Substitutions in an antibody Fv against acyl carrier protein

An aspartate sits on a loop of acyl carrier protein, just ahead of a short helical stretch bearing two glutamates. Around it lies the site we are looking at, a largely acidic surface that also includes a proline and a couple of lysines.

Here is the target: MASVEEKVKQIIVEQLGVDEGEVTPNASFVDDLGADSLDTVELVMAFEEAFEIEIPDEDAEKIRTVKDAVDYITAHAKGGK

And here is the starting Fv: VH: QVQLQESGPGLVKPSETLSLTCTVSGFTVGDNTWHWVRQAPGKGLEWLGVIYKTGRTRYNTPFTSRLTISVDTSKNQFSLKLSSVTAADTAVYYCAREDSGSFDHWGQGTLVTVSS VL: EIVLTQSPDFQSVTPKEKVTITCRASQSIDSYLHWYQQKPDQSPKLLIKHASTLVSGIPSRFSGSGSGTDFTLTINSLEAEDAATYYCQQSYSILRTFGQGTKLEIK

A model of the two together, with the target as the first chain:
Amino acid sequence: MASVEEKVKQIIVEQLGVDEGEVTPNASFVDDLGADSLDTVELVMAFEEAFEIEIPDEDAEKIRTVKDAVDYITAHAKGGK
Amino acid sequence: QVQLQESGPGLVKPSETLSLTCTVSGFTVGDNTWHWVRQAPGKGLEWLGVIYKTGRTRYNTPFTSRLTISVDTSKNQFSLKLSSVTAADTAVYYCAREDSGSFDHWGQGTLVTVSS
Amino acid sequence: EIVLTQSPDFQSVTPKEKVTITCRASQSIDSYLHWYQQKPDQSPKLLIKHASTLVSGIPSRFSGSGSGTDFTLTINSLEAEDAATYYCQQSYSILRTFGQGTKLEIK
Repeated sequence: MASVEEKVKQIIVEQLGVDEGEVTPNASFVDDLGADSLDTVELVMAFEEAFEIEIPDEDAEKIRTVKDAVDYITAHAKGGK
Repeated sequence: QVQLQESGPGLVKPSETLSLTCTVSGFTVGDNTWHWVRQAPGKGLEWLGVIYKTGRTRYNTPFTSRLTISVDTSKNQFSLKLSSVTAADTAVYYCAREDSGSFDHWGQGTLVTVSS
Repeated sequence: EIVLTQSPDFQSVTPKEKVTITCRASQSIDSYLHWYQQKPDQSPKLLIKHASTLVSGIPSRFSGSGSGTDFTLTINSLEAEDAATYYCQQSYSILRTFGQGTKLEIK
């Protein structure tokens, strides 16, 4: 089973078309990985779907880095799917 | 079997551009992530920058205006250009391959001296 | 910038003794820390990746531990050939950094 961290990385690679090596924990989606506003919305939606969670808009605004996403999902998804 | 080898002029004049090439065998340059690291005489290791499989680059903060890293897939090489050099840029320059965050293969290093 | 501070800067050591080198990060870097050995006039050699994973071909007397901000490289029974400078490096950030180095010499 892929860890939360591994699944988040794969989603980012797929959604943003970046190299796996670019996806470091402190990489910013916008500043480092080149995401625009549509990309960030689609990325959050992909996280919600993959981990079967709901991310309120106020929480989504705080998810700015790869680590932010991993930490949020780990805290809100049961058992690290 | 795997080799990384730096090449280029060993002496560069101040204000000119330092230009180095890393020739790669045993790996395909376009399928890997490559770094440049340098070491001033008697000093520690200093990371310079990276080029990813996508062609994107990232440079260490002091070098963002002076450093260019590029790839030549036809020659299986990647290169470094550092403009406006001073004596502070005198160092041994290493090329390296990244595997999941660590640098698992290094070139032998080449000394570049910046002097009048 | 993530600063890595190694201790000690220099250590004179006796063969067969246990040696401990530390690396402290200015912020948590989880386990994204790697250790290198560099002998005079040679390229760095990767010893330990991801804080504790011994690289294939490296003697088992080398080990790594730690997570977060505090990391340790241990040489359990020092050999004369282990005289070198040791560096830690973090990959938590796109902007990589190295520690300042720890030089080990044989008494």

The structures, and every verdict on whether binding rises, falls or holds, are computed rather than measured. Numbering runs sequentially along each chain.

At the start, heavy-chain K53, R56 and R58 form salt bridges with target D19, E22 and D32, respectively. The light chain covers target T24 through A27 and reaches target E5, D32 and K67. Each round is made from, and compared with, the best design so far.

In round one, the combined substitution heavy-chain R56S + R58N + light-chain I94L greatly reduces predicted affinity. The arginines pair with target E22 and D32, while the isoleucine rests against target T24, A27 and D32. The variant cannot be placed reliably, so its contacts are unknown. Losing two positive charges beside an acidic patch is a plausible cause, and the leucine cannot be judged separately.

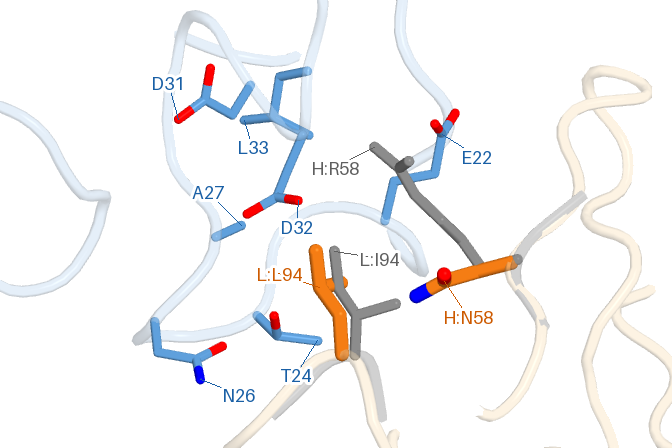
Light-chain I94L and heavy-chain R58N are overlaid on the earlier pose near target E22, T24 and D32, with old side chains gray, new ones orange and target residues blue. Dashes in these pictures mark polar contacts in a single prediction; only those that persist from model to model count as bonds in the text.

With light-chain Y92F + S93I + R96Y applied in round two, binding is predicted to be much reduced. The original tyrosine lies against target P25, N26 and K67, the serine hydrogen-bonds to N26, and the arginine grazes target G21 and T24. No dependable structure emerges, but these less polar replacements may suit the polar surface poorly.

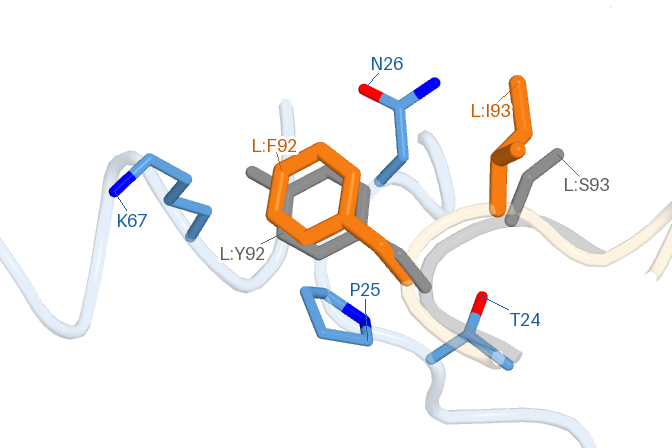
Light-chain Y92F and S93I appear with target T24, P25, N26 and K67.

Round three installs heavy-chain T33H + K53H + light-chain Y92W, and the binder is expected to prove far inferior. Histidine is mostly uncharged, so it probably cannot replace the lysine's salt bridge to target D19, and tryptophan may crowd target P25. Without a trustworthy pose, both ideas remain inferences.

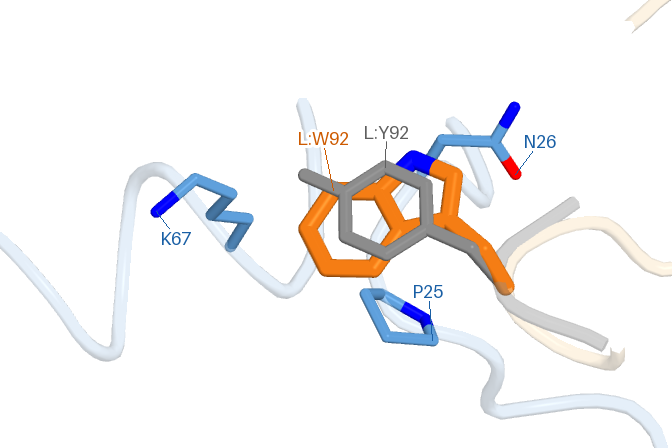
Light-chain Y92W is shown beside target P25, N26 and K67.

For round four, light-chain Y32S + R96S, the model reports impaired binding. The tyrosine hydrogen-bonds to target E5 and leans on P25, whereas the arginine makes only glancing contact. The new arrangement is uncertain, though serines are likely too short to span the same gaps.

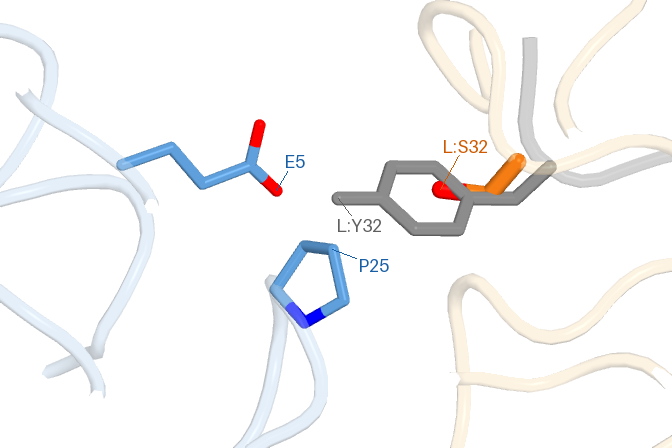
Light-chain Y32S is drawn with target E5 and P25.

If we apply light-chain Y92L + S93R in round five, the Fv is predicted to bind far less strongly. We give up the aromatic ring against target P25 and put a long, charged side chain where serine meets target N26. Either could disturb the fit, and there is no reliable pose to consult.

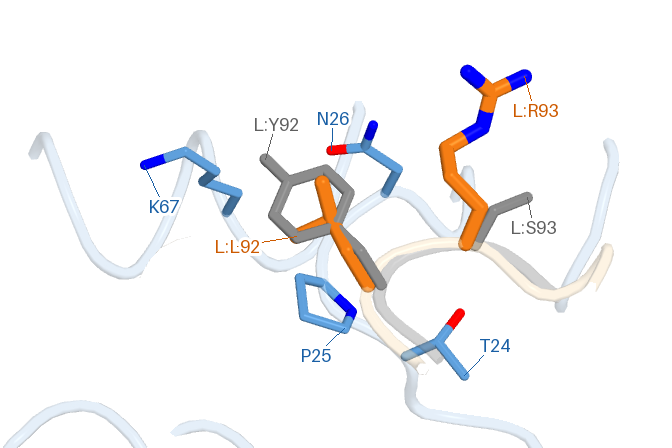
Light-chain Y92L and S93R are shown near target T24, P25, N26 and K67.

In round six, the double substitution heavy-chain R56Y + light-chain Y92N sharply reduces computed affinity. The arginine pairs with target E22 and hydrogen-bonds to the backbone of target D32. Tyrosine cannot supply that charge, and asparagine offers target P25 less surface than a ring does. Both may matter, although the new contacts are unresolved.

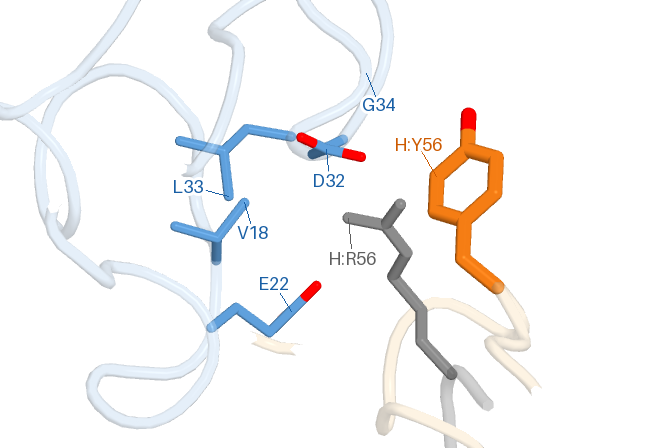
Heavy-chain R56Y appears among target V18, E22, D32 and L33.

With heavy-chain Y52L + light-chain S93T applied in round seven, modelled binding is reduced. The tyrosine lies over target G21 and E22, and the serine bonds to target N26. Glycine leaves the backbone exposed, which may suit a flat ring better than a branched leucine, but the variant's placement is too uncertain to confirm this.

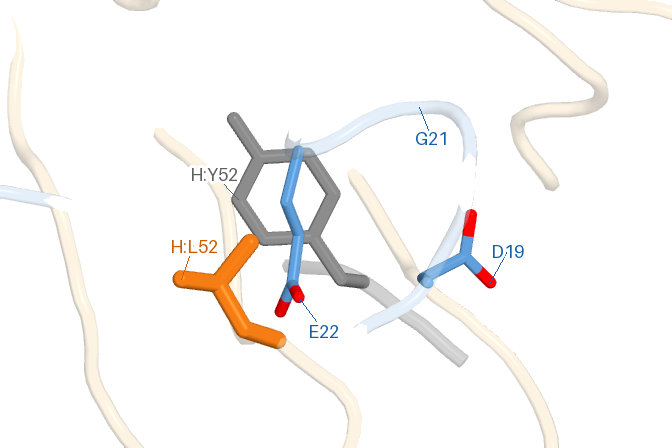
Heavy-chain Y52L is drawn beside target D19, G21 and E22.

Round eight installs heavy-chain Y52D + light-chain D30G + Y32I, and the prediction is a far inferior binder. These changes remove the ring over target G21, the charge paired with target K67 and the hydroxyl bonded to target E5. No clear pose results. The new aspartate might also be repelled by target D19 and E22.

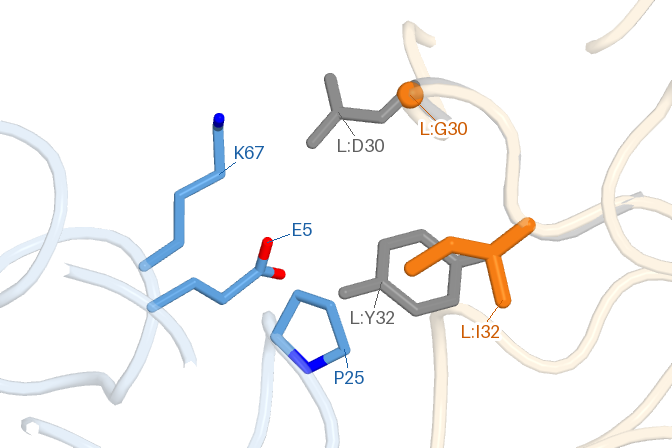
Light-chain Y32I and D30G are overlaid on the earlier pose with target E5, P25 and K67.

For round nine, heavy-chain T54L + R56W, the model gives severely impaired binding. The threonine sits against target D19 and the arginine pairs with target E22. We cannot say where their replacements settle, but bulky, uncharged groups seem poor partners for these carboxylates.

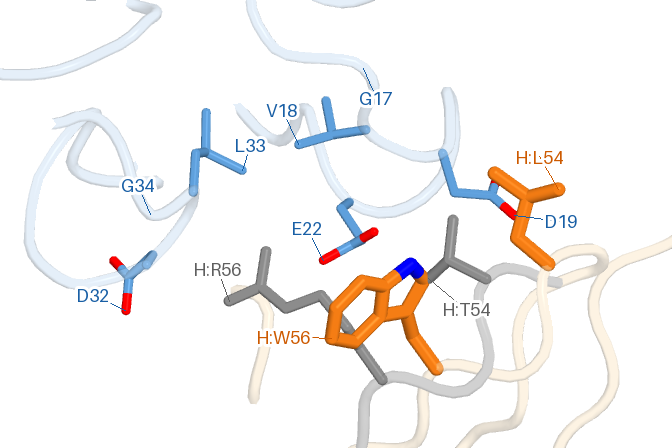
Heavy-chain R56W and T54L appear near target V18, D19, E22 and D32.

If we make heavy-chain R56I + R58K + light-chain I94Y in round ten, the Fv is expected to bind much less strongly. Isoleucine cannot form the salt bridge to target E22, lysine keeps a charge for target D32 but changes its geometry, and tyrosine adds bulk near target T24. Again the pose is unsettled. Every replacement of heavy-chain R56 has fared badly, though always alongside other changes. The starting Fv remains the best design so far.

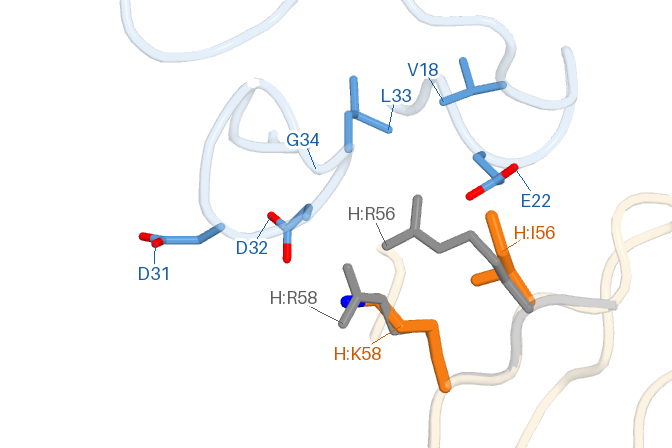
Heavy-chain R56I and R58K are overlaid on the earlier pose near target E22, D31 and D32.

In round eleven, the double substitution heavy-chain T33I + Y52F greatly enhances predicted affinity. Where threonine only brushes target D19, isoleucine packs against it, and phenylalanine reaches D19 while still covering target G21 and E22. Heavy-chain K53 gains a backbone hydrogen bond with target D19. Light-chain I94 gains one with target T24 and trades contact with target D32 for E22. A closer fit around D19 may explain the gain, though neither substitution can claim it alone. Both carry forward.

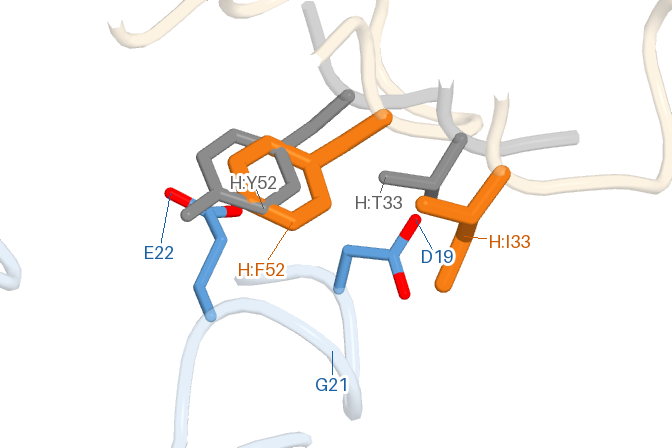
Heavy-chain Y52F and T33I are shown with target D19, G21 and E22.

With heavy-chain F52Y + K53R applied in round twelve, binding is predicted to be enhanced. The restored tyrosine touches the same residues as phenylalanine. The lysine's salt bridge has by now shifted to target E20, and arginine brings it back to target D19, keeping the packing and backbone hydrogen bond. Its broad charged tip may fit that carboxylate better. Meanwhile, light-chain I94 picks up packing on target T24 and D32, and light-chain Y92 loses touch with target K67. This becomes the best design so far.

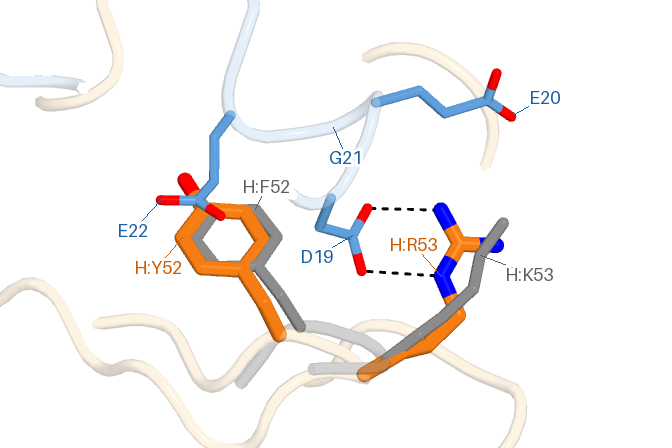
Heavy-chain F52Y and K53R appear beside target D19, E20, G21 and E22.

Round thirteen installs heavy-chain D31G + R53K, and the binder is expected to prove far inferior. Lysine keeps the packing and backbone hydrogen bond at target D19, but the salt bridge disappears, which probably contributes. Heavy-chain position 31 has no lasting contact before or after, so any effect of glycine, perhaps a looser loop, is invisible in the contacts.

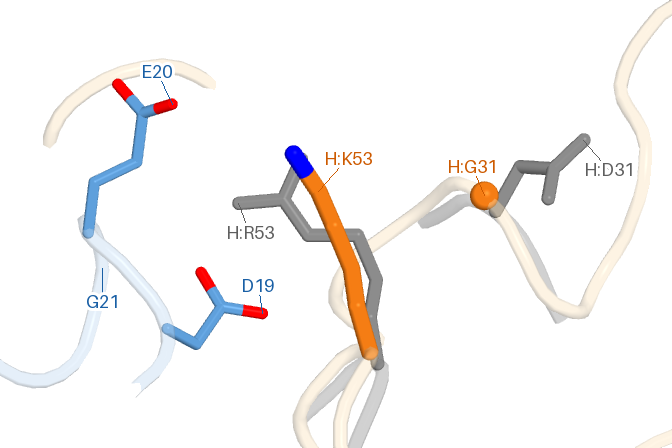
Heavy-chain R53K and D31G are drawn with target D19, E20 and G21.

For round fourteen, heavy-chain R53K + light-chain I94N + R96L, the model reports greatly impaired binding. The salt bridge to target D19 is lost again. Asparagine hydrogen-bonds to target D32 but gives up the isoleucine's packing and its backbone bond with target T24, while leucine makes no persistent contact. New hydrogen bonds, from heavy-chain T54 to target E22 and light-chain S93 to target N26, apparently do not compensate. We stay with the round twelve design.

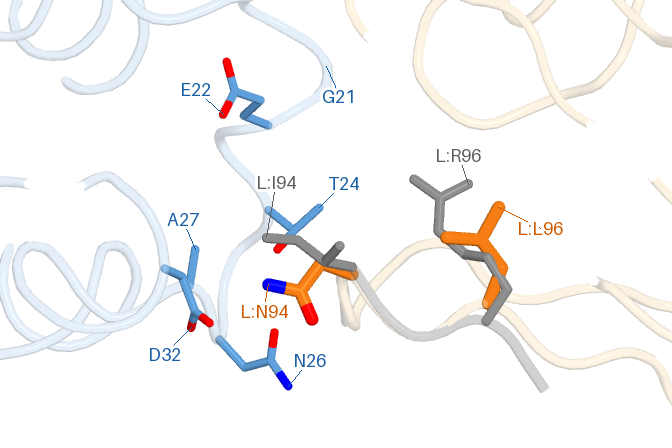
Light-chain I94N and R96L are shown near target G21, T24, A27 and D32.

If we apply heavy-chain S100D + light-chain I94L + R96K in round fifteen, the Fv is predicted to bind more strongly. The serine has no stable partner, whereas aspartate forms a salt bridge with target K9. Leucine loses the backbone bond with target T24 but extends its packing to target E22 and A27, and lysine merely skims T24. Heavy-chain R58 switches its salt bridge from target D32 to E22. The new charge pair and broader packing may both help, and all three substitutions are kept. Since light-chain I94L also appears in round one, that loss more likely reflects the missing arginines.

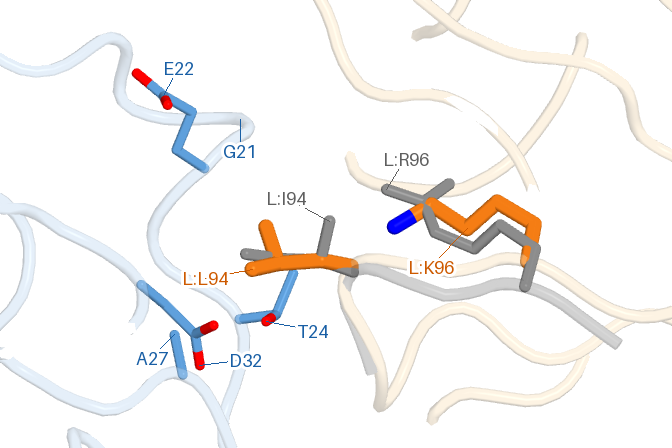
Light-chain I94L and R96K appear with target E22, T24, A27 and D32.

This is the best design overall, predicted to bind far better than the start. It carries heavy-chain T33I + K53R + S100D and light-chain I94L + R96K, and its interface is modelled with confidence.

Here is its sequence: VH: QVQLQESGPGLVKPSETLSLTCTVSGFTVGDNIWHWVRQAPGKGLEWLGVIYRTGRTRYNTPFTSRLTISVDTSKNQFSLKLSSVTAADTAVYYCAREDDGSFDHWGQGTLVTVSS VL: EIVLTQSPDFQSVTPKEKVTITCRASQSIDSYLHWYQQKPDQSPKLLIKHASTLVSGIPSRFSGSGSGTDFTLTINSLEAEDAATYYCQQSYSLLKTFGQGTKLEIK

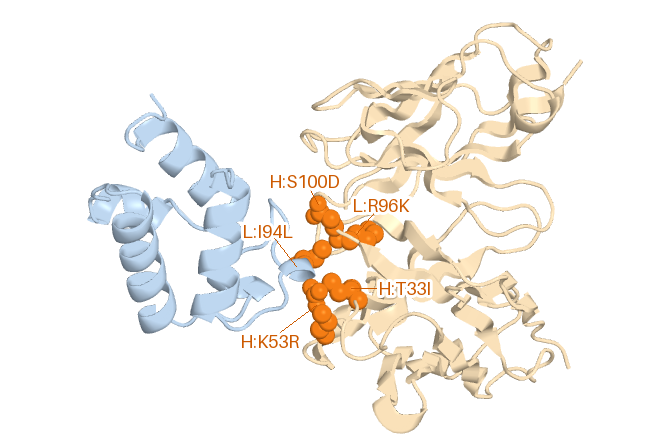
The whole final complex shows the target in pale blue and the binder in pale orange, with side chains that differ from the start as orange spheres.

So what does this target want? The predictions favor arginines at heavy-chain 53, 56 and 58, facing target D19, E22 and D32. They favor close packing around target D19, supplied by heavy-chain I33, T54 and an aromatic ring, tyrosine or phenylalanine, at heavy-chain 52. On the light chain, they favor tyrosines at 32 and 92 against target P25, and isoleucine or leucine at 94 against target T24. Acidic side chains fit where the target offers lysine, with heavy-chain D100 meeting K9 and light-chain D30 meeting K67.

Because every round combines substitutions, these preferences are inferences. Within that limit, the predictions argue against removing the heavy-chain arginines, exchanging the interface rings for smaller, nonaromatic side chains, making light-chain 94 polar or bulky, and placing a negative charge against the acidic patch.